# Mutating a minibinder against a DMP19 domain protein

The target is the DNA mimic protein DMP19 C-terminal domain-containing protein from Planococcaceae.

Target sequence: MWKSIEIHKNQLATHQDRWNACIEAVTENSVPPDQGTPKTAWFAYSYFFEMESGGHEAYFYHLDQVIKEYGDERFLQDTEKALQTIGADQHAAIVRQYGKKIWDLYLQVEEQSKQEDYFYEKLAAADKSYYSCEPSLQEYLETFCEENYQNLMTVLDG

Starting binder: MENLERAKRIFERLREETGIKLTVEIEGGKLVASREDSPYEIRASSSDLNRLIMIVKAQLPGAENRELYRKISKILEESGIDTKRRPQLE

Modelled complex:
């Protein structure tokens, strides 16, 4: 269930205010919602957070327990769908092309398999593709935020 | 109060070891962090230091510098921060 933050209208006056509020709304939720705009936000922002932190290595490391519980193919498909929904088709293609292979390698390396060189080779290729996308994922999320922030939180007239 | 002091110590260590300058305070019951050299204000719930750090990490330049990402990650791990998203399942 989506835990909706409550925020006063006067704390949403600028784009920066709305951007920060969307981030807070998503980070209050540890698991993906079942449907709708909150589901799109959760998957797209979670990919964005981790990619900006440390690329696909960060994405899989910090989300690995959620991925295992949710199901890896389903998780990656829903990440792809969320990116497509916000218009980030190039980013969605990266997840489609690299996601499952890198996840499988992540699991092998976690079990101390001798696949580390190949793992880091694939990470580098996927990360290079991500950072080469124009527009950036942030640009797509800024547009999504302006169009959808009211669907992610409870706005109070205060 | 304990999370505020932990955050301050983490940010001081980040400053000393990486040069990244962050401040944190409590505002309206939440931890509120920001970069000294940035107009952005980062907000998270006051009782969840891990979520605060997750948001802060996304604004650090670790993505462009894997060595920096690993240094930041080491500092957080040594400080007892759980940076993994944890599903709540029975």
């Amino acid at each position: 269930m989506w835990k909706s933050i409550e925020i006063h209208k006067n704390q949403l006056a600028t784009h920066q205010d709305r951007w920060n509020a969307c981030i807070e709304a998503v980070t209050e939720n540890s698991v993906p919602p079942d449907q709708g705009t909150p589901k799109t936000a959760w998957f797209a922002y979670s990919y964005f957070f981790e990619m900006e932190s440390g690329g696909h290595e960060a994405y899989f490391y910090h989300l690995d327990q959620v991925i295992k519980e949710y199901g890896d193919e389903r998780f990656l498909q829903d990440t792809e769908k969320a990116l497509q929904t916000i218009g980030a088709d190039q980013h969605a293609a990266i997840v489609r092309q690299y996601g499952k292979k890198i996840w499988d390698l992540y699991l092998q390396v976690e079990e101390q398999s001798k696949q580390e060189d190949y793992f880091y080779e694939k990470l580098a290729a996927a990360d290079k593709s991500y950072y080469s996308c124009e527009p950036s994922l942030q640009e797509y999320l800024e547009t999504f935020c302006e169009e959808n922030y009211q669907n992610l939180m409870t706005v109070l007239d205060g | 109060m304990e999370n505020l002091e932990r955050a301050k110590r983490i940010f001081e260590r980040l400053r000393e070891e990486t040069g990244i300058k962050l401040t944190v305070e409590i505002e309206g019951g939440k931890l509120v962090a920001s970069r000294e050299d940035s107009p952005y204000e980062i907000r998270a719930s006051s009782s969840d230091l891990n979520r605060l750090i997750m948001i802060v990490k996304a604004q650090l330049p670790g993505a462009e510098n894997r060595e920096l990402y690993r240094k930041i990650s080491k500092i957080l791990e040594e400080s007892g921060i759980d940076t993994k998203r944890r599903p709540q399942l029975e």

All structures and binding outcomes described here are computed predictions, and none has been measured.

1. R70W ranks lower than the starting design, which remains the incumbent, the best design so far. In the binder's third helix, R70 forms a salt bridge with target E57. Tryptophan instead lies against target E57, A58 and Y61, and binder E77 gains a hydrogen bond to Y61. The added surface apparently does not repay the lost charge pair.

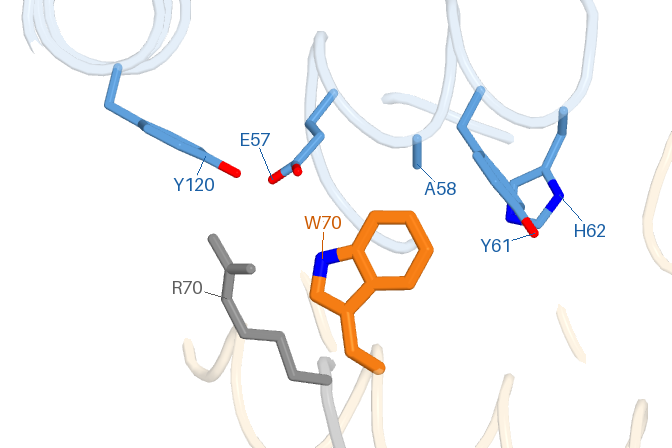
R70W beside target E57, A58 and Y61, with the old side chain gray, the new one orange and target residues blue. In every panel, a dashed line is a polar contact in that particular model; the text counts only contacts that most of the models share.

2. E41L/R43H ranks about level with the incumbent and is not kept. Binder position 41, in a loop, has no steady target contact with either side chain. On the third strand, R43 has none either, and H43 only grazes target N20, so the interface hardly changes.

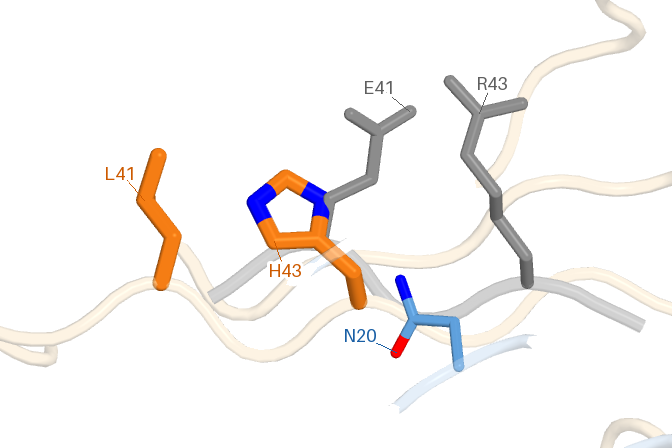
E41L/R43H near target N20, with the old binder laid onto the new pose.

3. E41R/L89Q is expected to make little difference. R41 just brushes target Q16, while binder loop position 89 finds no lasting partner as leucine or glutamine. Both mutations are set aside.

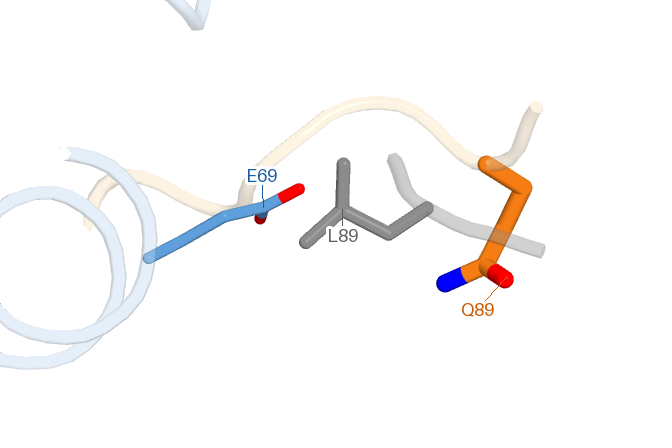
L89Q shown with target E69.

4. R85S/R86K is expected to hurt. From the binder's C-terminal loop, R85 rests against target S30, L63 and V66 and hydrogen-bonds to S46. Serine retains only the backbone hydrogen bond to target H62, and K86 loses the bond that R86 makes to target Q65. Shortening residue 85 is a plausible cause, although the pair does not isolate it.

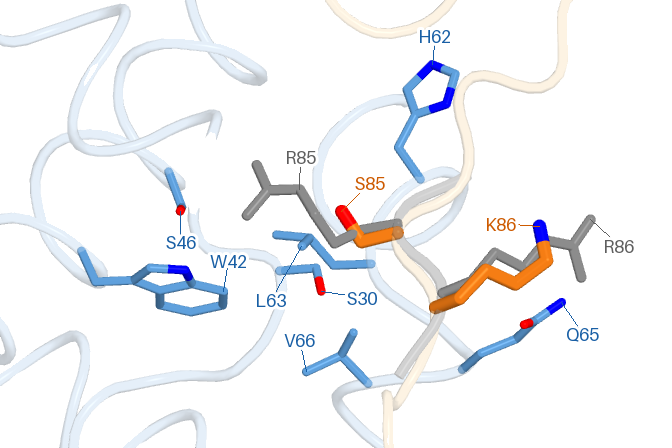
R85S/R86K among target S30, S46, H62, L63, Q65 and V66.

5. Y69N/R86Q ranks far lower. Y69, in the binder's third helix, covers target S53, G54 and A58 and hydrogen-bonds to H62, whereas the smaller asparagine scarcely reaches S53. Binder T83 also loses its backbone bond to H62. Because Q86 preserves the hydrogen bond to target Q65, suspicion falls mainly on the missing aromatic ring.

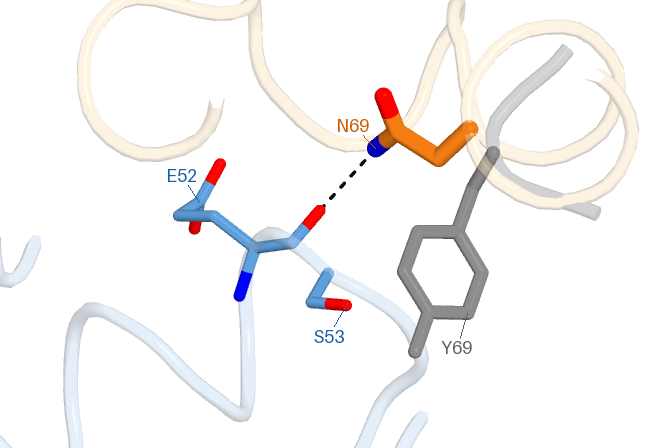
Y69N beside target E52 and S53, with the old binder laid onto the new pose.

6. M54Q/A63L, both in the second helix, leaves the ranking essentially unchanged. Glutamine gives up the contact of M54 with target T27. A63 touches target E52 and Y131, while leucine spreads across M51, E52, D127 and Y130. A loss and a gain may cancel, or neither may matter much.

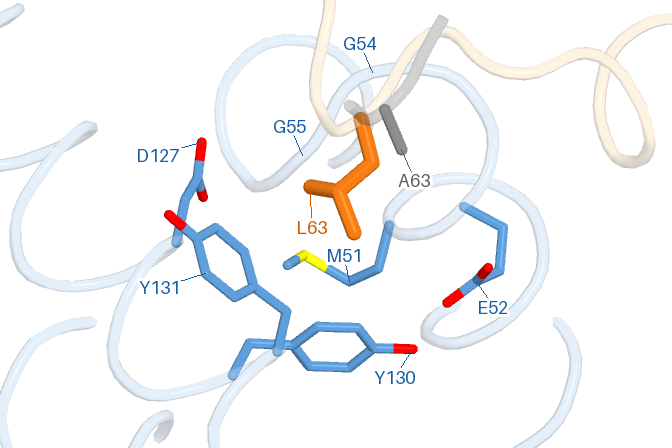
A63L among target M51, E52, D127, Y130 and Y131.

7. R51G/A63L also ranks about the same, and the incumbent stays. Glycine removes the hydrogen bond from R51 to the backbone of target T27, along with its contact with E28. L63 meets target E52 and Y130, and binder P39 and Y40 pick up target Q16 and W19. Arginine at 51 seems dispensable in this combination.

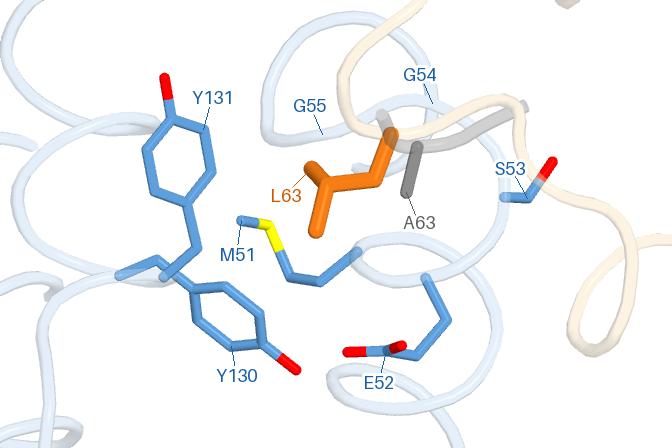
A63L with target E52, S53, Y130 and Y131.

8. P61A ranks higher and becomes the incumbent. Proline at this second-helix position has no steady target contact, but alanine nestles against target F48 and E52. The pose shifts, bringing binder Q59 onto target N20 and breaking the salt bridge between binder K30 and target E24. Proline constrains the backbone and lacks an amide hydrogen, so its removal may let the helix seat more comfortably.

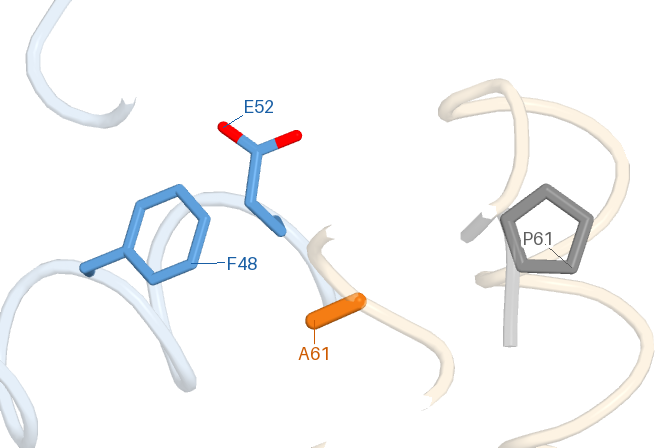
P61A beside target F48 and E52, with the old binder laid onto the new pose.

9. R85Y, made with P61A in place, ranks lower. Tyrosine keeps the backbone bond to target H62 and the contacts with W42 and L63, but trades S30 and V66 for E50 and H62 as the pose moves. A rigid, neutral ring seems a poor substitute for a long, flexible cation.

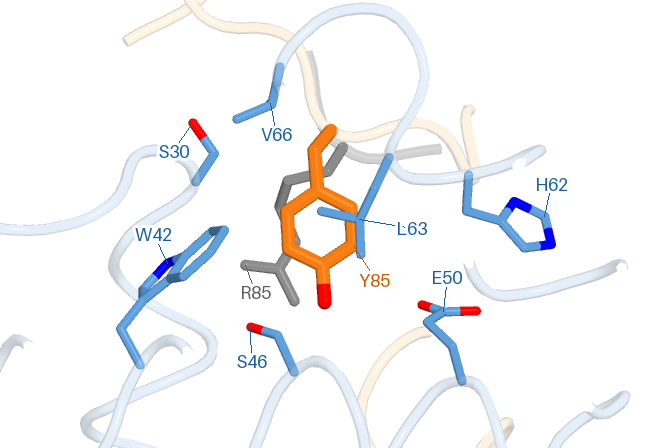
R85Y among target S30, W42, E50, H62, L63 and V66.

10. R85H is likewise expected to hurt. Histidine hydrogen-bonds to target E50 and sits against H62 and L63, but misses S30, W42 and V66, which arginine reaches. The backbone bond to H62 survives with serine, tyrosine and histidine alike, suggesting that the advantage lies in the arginine side chain.

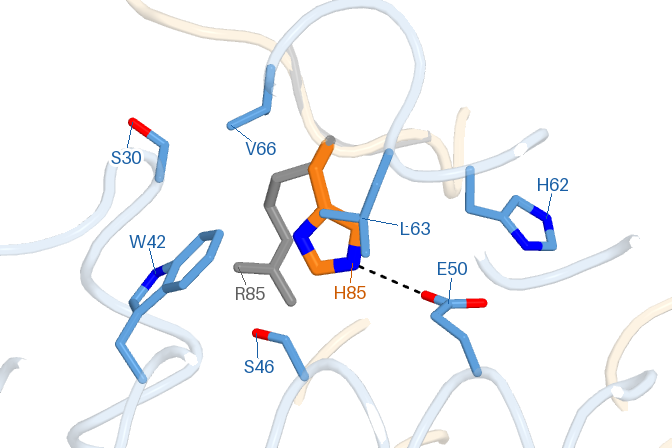
R85H with target W42, E50, H62 and L63.

11. Q59M/Y69R ranks far below the incumbent. Methionine abandons the hydrogen bond from Q59 to the backbone of target N20, as well as its contact with I23. In a shifted pose, R69 leaves the tyrosine's place at target E52 and S53 for G54 and a salt bridge with E57, while binder R66 loses its bridge to E52. Either mutation could be responsible.

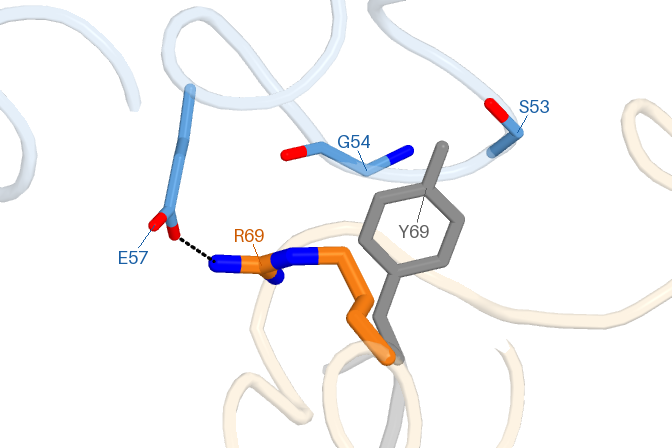
Y69R near target S53, G54 and E57, with the old binder laid onto the new pose.

12. A61F lowers the ranking. Where alanine fits against target F48 and E52, phenylalanine meets S53 instead. The binder moves, losing the links from its Q59 to target N20 and the salt bridge from its R66 to target E52. The site probably has too little room for a large ring.

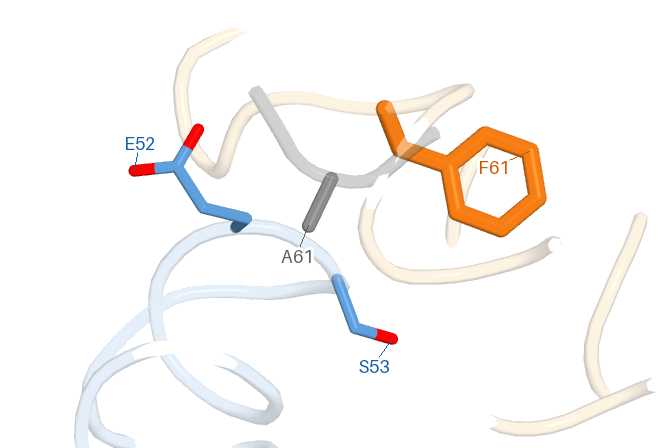
A61F beside target E52 and S53, with the old binder laid onto the new pose.

13. R51K/K57R is expected to help, and both second-helix mutations join P61A in the incumbent. K51 exchanges arginine's hydrogen bond to target T27 for a salt bridge with E28. K57 only skims target S53, whereas R57 forms a salt bridge with E50 and hydrogen-bonds to S53 and H62, as its broad guanidinium group allows. Better pairing with the target's acids may explain the gain, but the pose also shifts and neither mutation is tested alone.

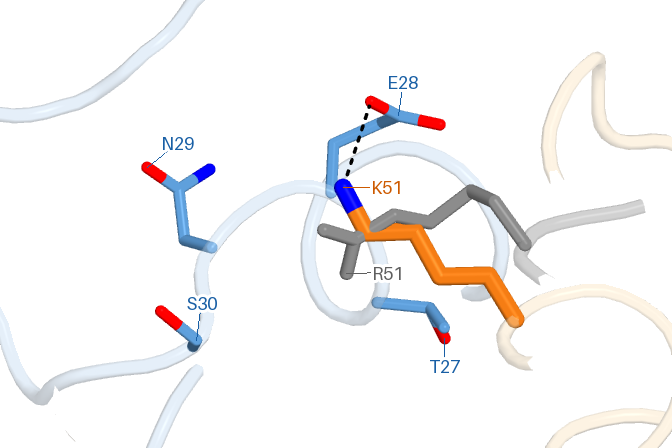
R51K beside target T27, E28, N29 and S30.

14. With A63P the ranking holds about steady, and the mutant is not adopted. Alanine now makes only glancing contacts around target E52, while proline meets Q138 in an altered pose. Binder E41 and Q59 gain hydrogen bonds to target N20, but binder K30 and K51 lose their salt bridges, perhaps an even trade.

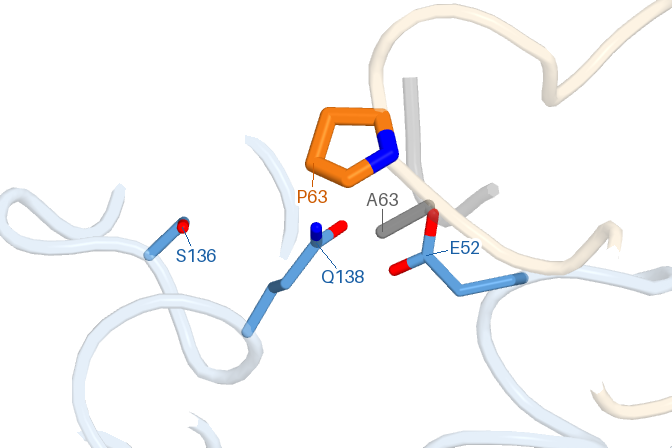
A63P with target E52, S136 and Q138, with the old binder laid onto the new pose.

15. A58H/A63Y ranks higher, and both mutations are carried forward. H58 keeps alanine's contact with target F49 and adds a hydrogen bond to T27. As the binder shifts, Y63 lies against target Q16 and W19 and hydrogen-bonds to N20, although binder K30 and K51 lose their salt bridges. Each new ring offers both surface and a polar group, which may suit these mixed patches, but the credit belongs to the pair.

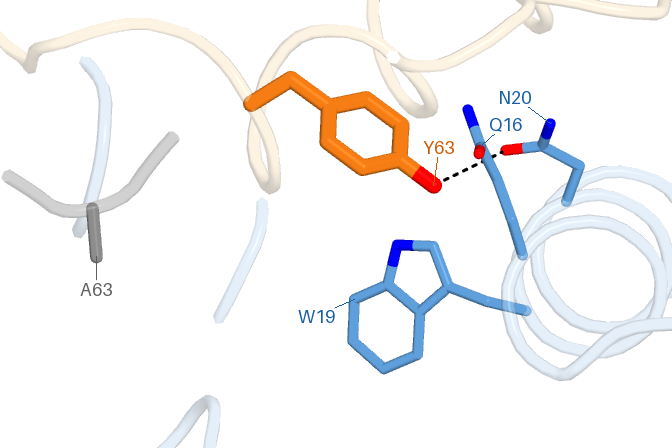
A63Y beside target Q16, W19 and N20, with the old binder laid onto the new pose.

16. K51E/G62A is expected to hurt badly. In the incumbent, K51 lies along target T27 and E28, and the backbone of binder G62 hydrogen-bonds to target Q138. The mutant cannot be placed reliably on the target, so its contacts offer no explanation. Repulsion from E28 and crowding by the added methyl group are both possible.

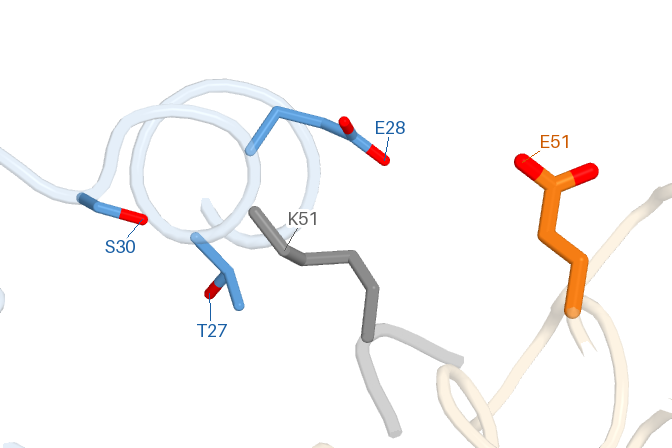
K51E near target T27, E28 and S30, with the mutant laid onto the incumbent's pose.

17. K51E/K84L ranks far lower too. E51 has no stable contact with the target. Binder K84 touches target Y61 and H62 and forms a salt bridge with D64, but leucine ends up at a different patch, by Q16, W19 and Q138. Two large drops sharing K51E point to an unfavorable acid near target E28, though the lost lysine at 84 may also contribute here.

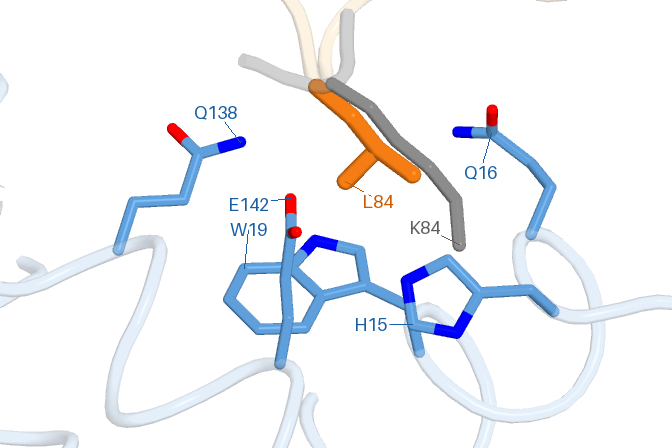
K84L near target Q16, W19 and Q138, with the old binder laid onto the new pose.

18. Y40F ranks lower, leaving the incumbent in place. Either ring at this binder loop position makes only faint contact with target Q16, so the local contacts do not explain the result. The hydroxyl may matter indirectly: without it the pose shifts, and binder Q59 and G62 lose their hydrogen bonds to target N20 and Q138.

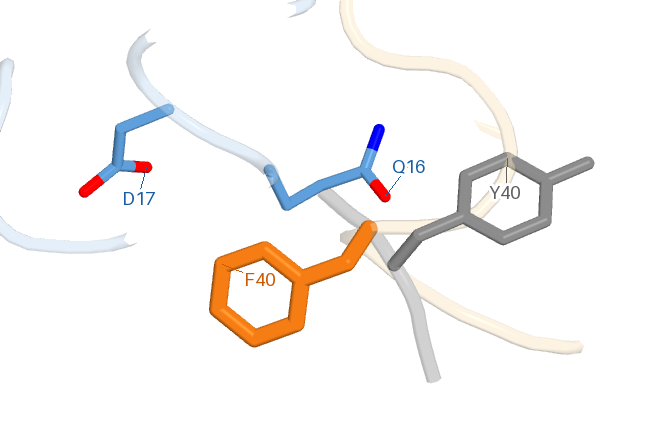
Y40F beside target Q16 and D17.

The best design overall is mutant 15, which carries R51K/K57R/A58H/P61A/A63Y. It ranks far higher than the start, and its interface is predicted with confidence.

Final binder: MENLERAKRIFERLREETGIKLTVEIEGGKLVASREDSPYEIRASSSDLNKLIMIVRHQLAGYENRELYRKISKILEESGIDTKRRPQLE

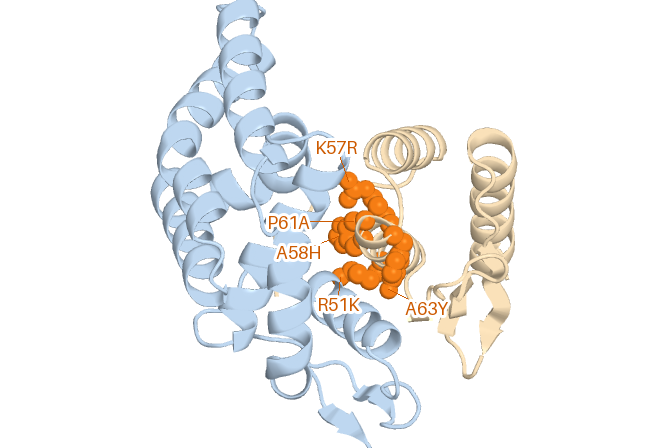
The final complex, with the target pale blue, the binder pale orange and side chains that differ from the start as orange spheres.

Along the binder's second helix, the predictions favor positive charge facing the target's acids: lysine at 51 near target E28, and arginine at 57 paired with target E50. They favor a small alanine at 61, against target F48, over proline or phenylalanine. Hydrogen-bonding rings at 58 and 63 are favored as a pair, the first meeting target T27 and F49 and the second Q16, W19 and N20. Binder Q59 also holds the backbone of N20.

In the third helix and the loop after it, the predictions favor keeping the original side chains. Binder R66 pairs with target E52, binder Y69 and R70 lie against target S53, and binder K84 pairs with target D64. Arginine at 85, reaching target W42, S46 and L63, is preferred to every replacement tried.

The clearest mutations to avoid, each tested alone, are R70W, R85Y, R85H, A61F and Y40F. The largest predicted losses accompany glutamate at 51 or removal of the tyrosine at 69, so both are best avoided, although each is seen only alongside another mutation.